# Substitutions in a nanobody against a Bacteroidota VOC domain-containing protein

Target, a VOC domain-containing protein from Bacteroidota: MNLNHINLVVKEVDPAVHLFTHYLGFSLIVNRNSKMAVLENSHQFVLVLWGQELNRQEGIPEYPENFHIGFYRQDEEAVWELYNKLKGHEGLQLDAEPKKIRNTFGFYFYFEQLMIEISVNPFK

Starting nanobody, numbered sequentially rather than by an antibody scheme: QVQLQESGGGLVQAGGSLRLSCAASGRDSSNLNMGWFRQAPGKEREFVATVLRVVGLPVYADFVKGRFTLSRDNAKNMVYLQMNSLKPEDTAVYYCGAIKRGRQIEKAEGYDYWGQGTQVTVSS

Predicted complex (target, then binder):
């Protein structure tokens, strides 16, 4: 069994497309009038960015506490490199620098209310 | 090498219906998204519809406005375009196209394989 896609509900589709394509290793497959987009990474994992207006809702979607998605980087230097790039990007909330977290090294940031984890793969 | 074979074109009166079929054969066709473009005399190939293999999501050009339905039979490696409420302006050669995953599906320039085309003529 292979987890091959997720559908993330966002308020602003185009800013989300920019984040995932410029920083998180996805390529754009299609953008339907800035209301929904489909992205795919080099591992053939599909990300659907679903605009909340398609659910007839307004505002920024809320997520349960501690809900997040995570990305592994090769080493601590790669984690720092991404952190420094994201720190210069408007519209992201970065609360703390990379540090030891559990059995690895990384940091968290937010796009809208979505928490995203960037860390070193602890199982190398 | 992938080979695409279209069928189902013909002459129909305005308001009528046609069903186009495209059969894909050859090695490595499992990593391809498949869809339809059309070309009227003196014009460039125009995106009509493509179905994304992984999520089964059909994507349509705006001019379709619900008149066409795209479907895929994975077992037969077939893609179908049901065209209803046809108008004289739908007159064109319809091409089946196939494109590698991870690429934008609405741009003809990115497609790797094309069929020979099937003529659709809609009389007033």

All structures and outcomes described here were computed, and no affinity was measured.

## Candidate 1

With the binder substitutions leucine 52 to tyrosine and glutamate 106 to threonine, predicted affinity held roughly steady. In CDR2, Tyr52 kept the leucine's contacts with target Ile29 and Val38, reached Val46 and hydrogen-bonded to Glu40. In CDR3, however, Thr106 only grazed target Val30, against which the glutamate had rested, and binder Val54 lost contact with target Asn4. Gains and losses may have cancelled. The starting design remained the running best.

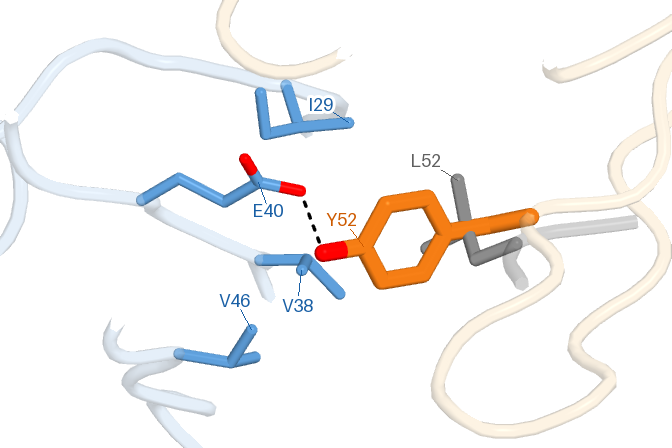
Leucine 52 to tyrosine, with the old side chain gray, the new one orange, and target Ile29, Val38, Glu40 and Val46 blue. These views use one predicted model apiece and draw its polar contacts as dashes; the discussion ignores those that don't recur across predictions.

## Candidate 2

Valine 55 to isoleucine and glutamine 104 to glutamate were together expected to strengthen binding. Residue 55 in CDR2 still lay against target His5 and Val46, and residue 104 in CDR3 against target Leu28. The larger isoleucine may have filled its site better, but the unchanged contacts did not explain the gain. Both substitutions entered the running best.

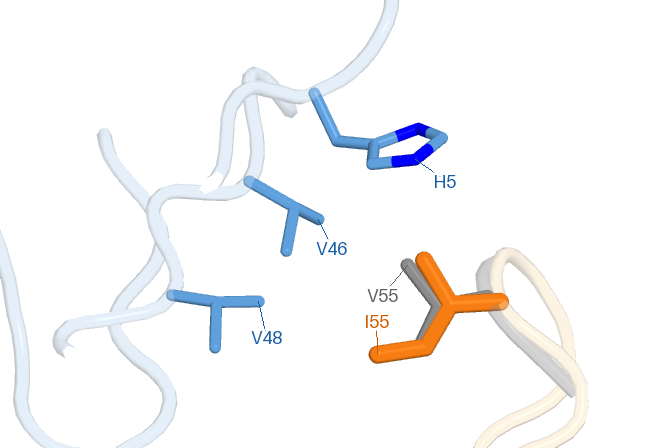
Valine 55 to isoleucine, beside target His5, Val46 and Val48.

## Candidate 3

According to the prediction, glycine 102 to tyrosine and isoleucine 105 to methionine made the binder far worse at holding the target. Both CDR3 positions had formed backbone hydrogen bonds, Gly102 to target Glu40 and Ile105 to the main chain of target Ile29. Ile105 had also nestled against target Ile29 and Val30. The candidate could not be placed reliably, so which contacts suffered was unknown, and it was discarded.

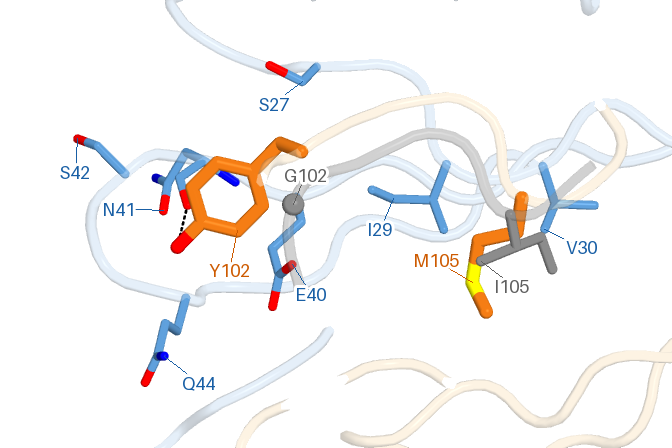
Glycine 102 to tyrosine and isoleucine 105 to methionine, near target Ser27, Ile29, Val30 and Glu40.

## Candidate 4

Under leucine 57 to isoleucine and glycine 102 to phenylalanine, computed affinity fell sharply. Leu57 in CDR2 had only brushed target Met36 and Val38, whereas Gly102 had bonded to target Glu40. The phenylalanine was thus the likelier cause, although no dependable bound structure emerged to support this. Neither substitution was kept.

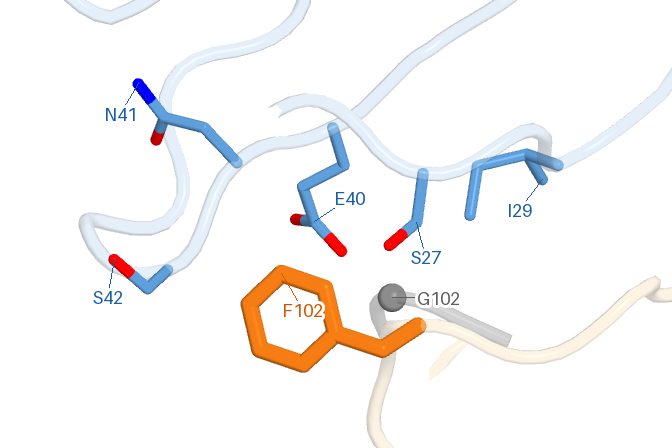
Glycine 102 to phenylalanine, near target Ser27, Glu40, Asn41 and Ser42.

## Candidate 5

Valine 59 to methionine, arginine 103 to phenylalanine and glutamate 104 to arginine were predicted to weaken binding greatly. Val59 in CDR2 had contacted target Val30 and Arg32, Glu104 had rested on target Leu28, and Arg103 had skimmed target Leu28 and Ile29. The new binding geometry was too uncertain to separate the effects of size and charge. The running best was unchanged.

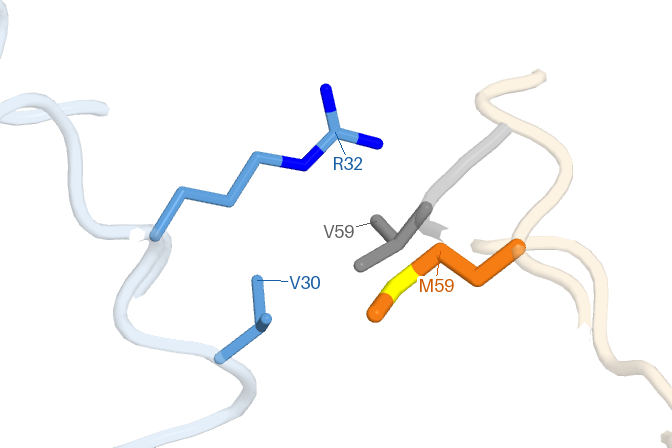
Valine 59 to methionine, beside target Val30 and Arg32.

## Candidate 6

In the model, leucine 52 to isoleucine and isoleucine 55 to alanine left the binder worse at holding the target. Ile52 preserved the contacts with target Ile29 and Val38, while Ala55 kept target His5 but no longer reached Val46. Reduced hydrophobic burial at position 55 was a plausible explanation. The pair was dropped.

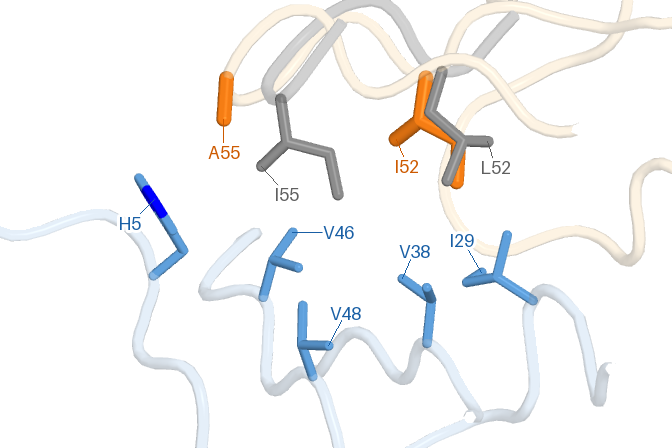
Leucine 52 to isoleucine and isoleucine 55 to alanine, with target His5, Ile29, Val38 and Val46.

## Candidate 7

With glycine 102 to serine and arginine 103 to leucine, predicted affinity dropped steeply. Arg103 had made little contact, but the Gly102 backbone had bonded to target Glu40. No trustworthy complex was obtained, leaving the fate of that bond and the cause of the loss unresolved. Neither substitution was retained.

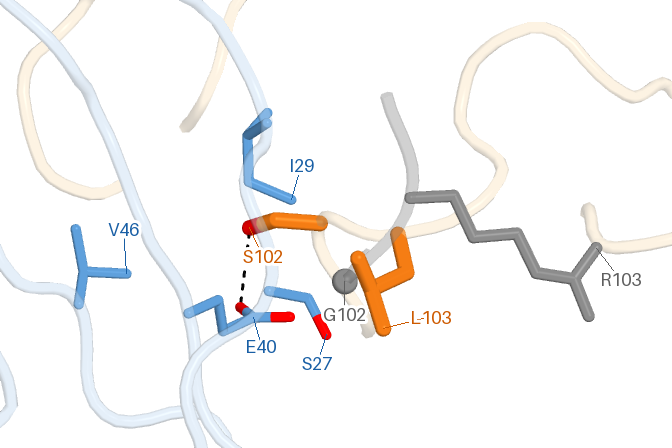
Glycine 102 to serine and arginine 103 to leucine, with target Ser27, Ile29, Glu40 and Val46.

## Candidate 8

Valine 54 to threonine and glutamate 104 to arginine were expected to weaken binding. Thr54 in CDR2 stayed against target Val46 and traded contact with Asn4 for a hydrogen bond to Glu40. Arg104 touched target Ile29 as well as Leu28. These contacts did not account for the decline, although the charge reversal at position 104 may have contributed. Candidate 2 remained the running best.

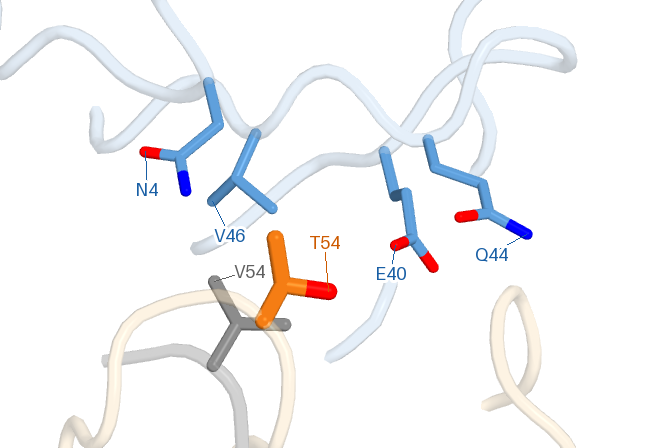
Valine 54 to threonine, among target Asn4, Glu40, Gln44 and Val46.

## Candidate 9

By the calculation, glycine 102 to asparagine and glutamate 104 to arginine made the binder much poorer at holding the target. The original residues had engaged target Glu40 and Leu28, respectively, but their replacements could not be located with confidence. The loss exceeded that of candidate 8, which shared Arg104, hinting at an added cost from Asn102. The candidate was set aside.

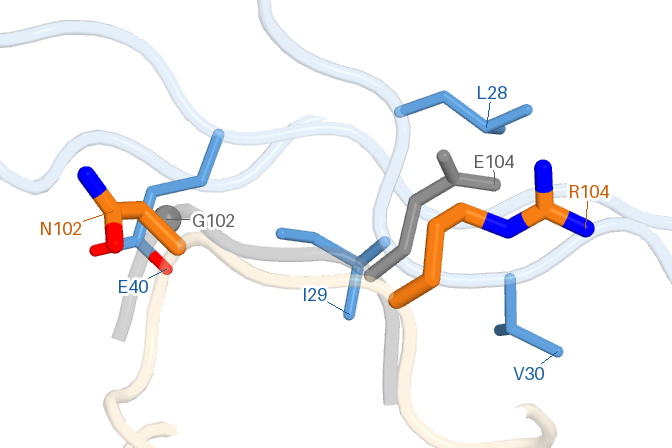
Glycine 102 to asparagine and glutamate 104 to arginine, with target Leu28, Ile29, Val30 and Glu40.

## Candidate 10

Under asparagine 31 to aspartate and leucine 52 to valine, modelled affinity stayed about level. Residue 31 in CDR1 lost its faint contact with target Gln44. The shorter Val52 withdrew from target Val38 and scarcely reached Ile29, suggesting some tolerance for looser packing there. The running best stood.

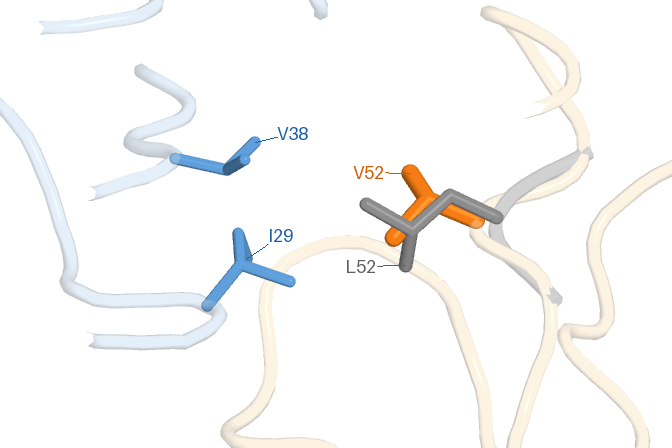
Leucine 52 to valine, beside target Ile29 and Val38.

## Candidate 11

Leucine 52 to isoleucine and glycine 102 to arginine were predicted to strengthen binding. Where glycine had offered only a backbone bond to target Glu40, Arg102 hydrogen-bonded to target Ser27 and the main chain of Gly25 and Glu40, and lay along Ser27, Glu40, Asn41 and Ser42. A long, flexible side chain tipped with hydrogen-bond donors probably suited this polar patch.

Ile52 kept the contacts with target Ile29 and Val38. Elsewhere, binder Val54 gained a backbone hydrogen bond to target Asn4 and contact with Gln44, while binder Arg101 lost its bond to the target Gln44 backbone. The contacts pointed to Arg102, though it was not tested alone. This candidate became the running best.

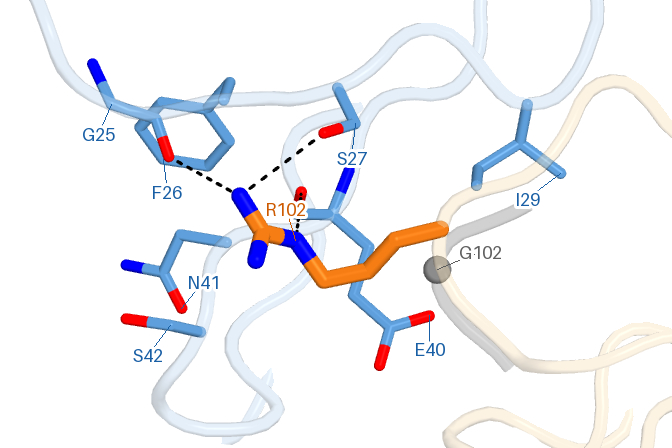
Glycine 102 to arginine, among target Gly25, Ser27, Glu40, Asn41 and Ser42.

## Candidate 12

According to the prediction, valine 54 to threonine, lysine 100 to proline and arginine 103 to lysine made the binder better at holding the target. Thr54, similar in shape to valine but bearing a hydroxyl, retained the contacts with target Asn4, Gln44 and Val46 and added packing and a hydrogen bond with Glu40. Binder Arg101 ceased packing against that glutamate but kept its salt bridge to it.

In CDR3, residue 100 still made no stable target contact and residue 103 remained marginal. Proline may have stiffened the loop, so the gain could not be assigned to Thr54 alone. All three substitutions joined the running best.

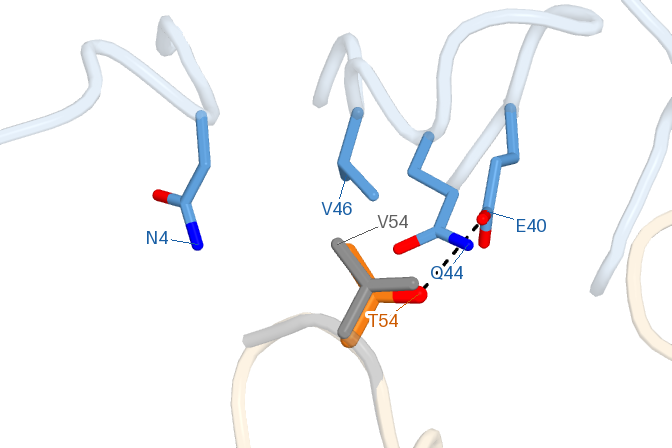
Valine 54 to threonine, with target Asn4, Glu40, Gln44 and Val46.

## Candidate 13

With threonine 54 to proline, isoleucine 55 to valine and isoleucine 105 to valine, computed affinity went down. Pro54, lacking both a hydroxyl and a backbone NH, lost the hydrogen bonds to target Asn4 and Glu40 and touched only Val46. Val55 added contact with target Asn4, whereas Val105 held target Ile29 but lost Val30. The missing bonds and packing probably outweighed the new contact, and nothing was carried forward.

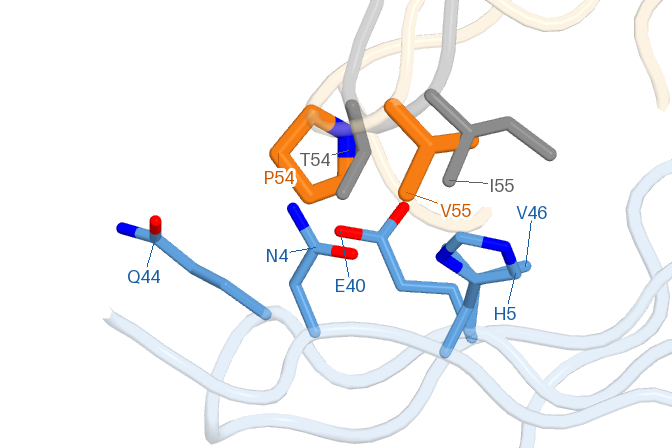
Threonine 54 to proline and isoleucine 55 to valine, with target Asn4, His5, Glu40 and Val46.

## Candidate 14

Arginine 101 to histidine and arginine 102 to valine were expected to weaken binding severely. His101 touched and hydrogen-bonded to target Glu40, but the salt bridge was gone. The short, nonpolar Val102 made only glancing contacts, without the bonds to target Gly25, Ser27 and Glu40. Loss of this polar network was the likely cause. The running best kept both arginines.

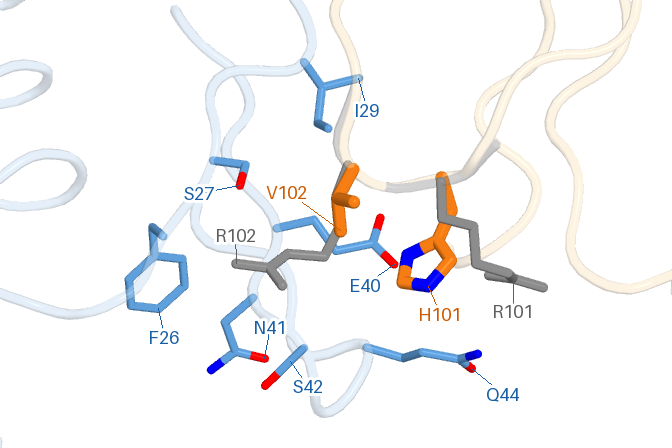
Arginine 101 to histidine and arginine 102 to valine, near target Ser27, Glu40, Asn41 and Gln44.

## Candidate 15

In the model, isoleucine 52 to proline, threonine 54 to isoleucine and arginine 102 to serine left the binder far less able to hold the target. No reliable binding mode was found. Ile54 lacked a hydroxyl for target Glu40, Ser102 was presumably too short to span the arginine's site, and Pro52 may have distorted CDR2 beside target Ile29 and Val38. All three were discarded.

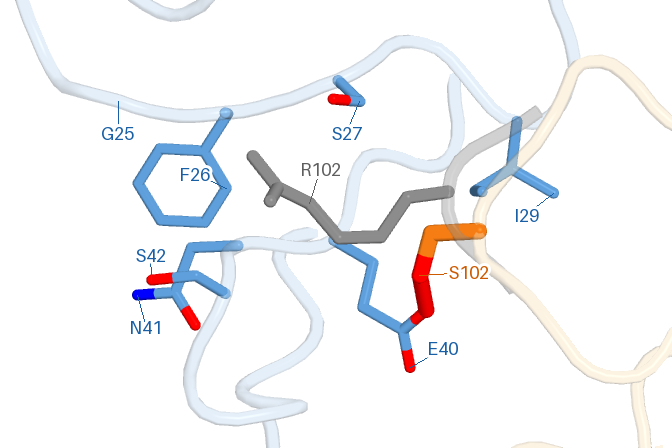
Arginine 102 to serine, near target Gly25, Ser27, Glu40, Asn41 and Ser42.

## Candidate 16

Under arginine 101 to valine, arginine 102 to tyrosine and glutamate 106 to arginine, predicted affinity fell markedly. In the running best, Arg101 formed a salt bridge with target Glu40, and Glu106 another with target Arg32. Removing both, along with the Arg102 side chain, probably cost much of the polar interface, although the candidate's placement was too uncertain to show this. It was not retained.

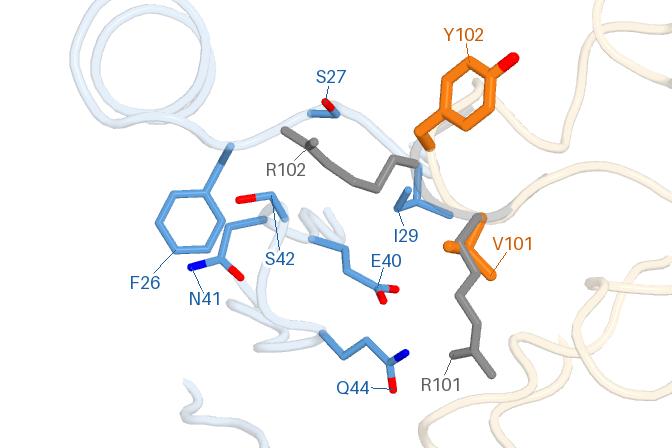
Arginine 101 to valine and arginine 102 to tyrosine, superimposed on the earlier design's pose, near target Ser27, Glu40, Asn41 and Gln44.

## Candidate 17

Glutamate 104 to lysine and isoleucine 105 to valine were predicted to weaken binding. Lys104 still rested on target Leu28, and Val105 kept its backbone bond to target Ile29 but again fell short of Val30. Binder Thr54 also lost its packing against target Glu40 and Gln44. Looser packing, the charge reversal or both may have been responsible, and neither substitution was kept.

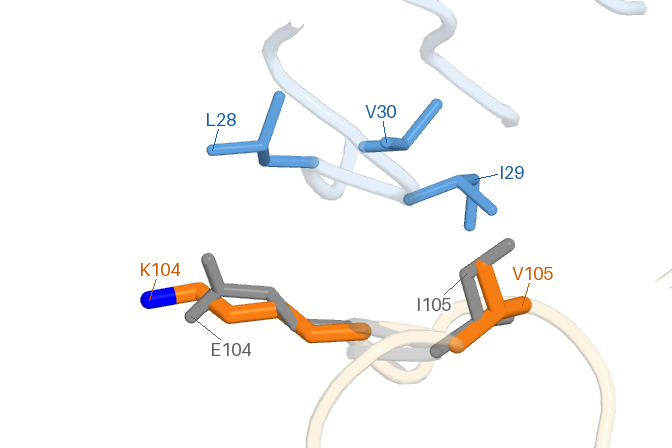
Glutamate 104 to lysine and isoleucine 105 to valine, beside target Leu28, Ile29 and Val30.

## Final design and target preferences

Candidate 12 was the best overall, with a confidently modelled interface and far better predicted binding than the start. It had acquired Ile52, Thr54, Ile55, Pro100, Arg102, Lys103 and Glu104.

Final sequence: QVQLQESGGGLVQAGGSLRLSCAASGRDSSNLNMGWFRQAPGKEREFVATVIRTIGLPVYADFVKGRFTLSRDNAKNMVYLQMNSLKPEDTAVYYCGAIPRRKEIEKAEGYDYWGQGTQVTVSS

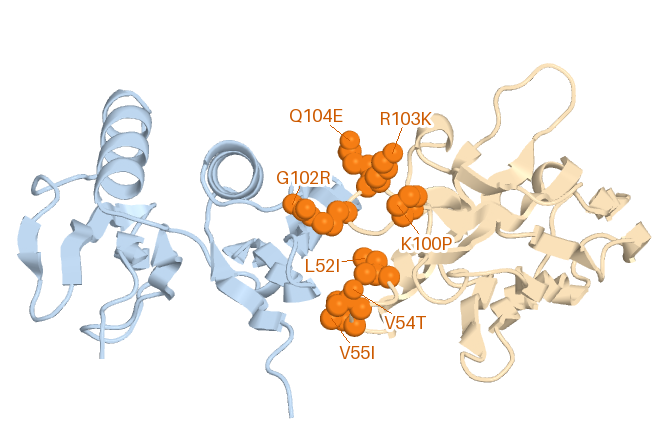
The final complex, with the target pale blue, the binder pale orange and side chains that differ from the start as orange spheres.

The predictions favored a polar network around target Glu40, flanked by aliphatic packing. On the binder, this meant Arg101 for the salt bridge, Thr54 for a hydrogen bond, and Arg102 to reach target Ser27 and nearby backbone. Isoleucine suited binder position 55, against target His5 and Val46, and position 105, against target Ile29 and Val30, while position 52 appeared more permissive. Target Arg32 was met by binder Val59, the Tyr60 backbone, and the acidic Asp62 and Glu106.

The predictions disfavored candidates with shorter side chains at binder position 55 or 105, proline at 54, a positive charge at 104, a replacement for Arg101, or tyrosine, phenylalanine, serine, asparagine or valine at 102. Because substitutions were always combined, each of these preferences remained an inference.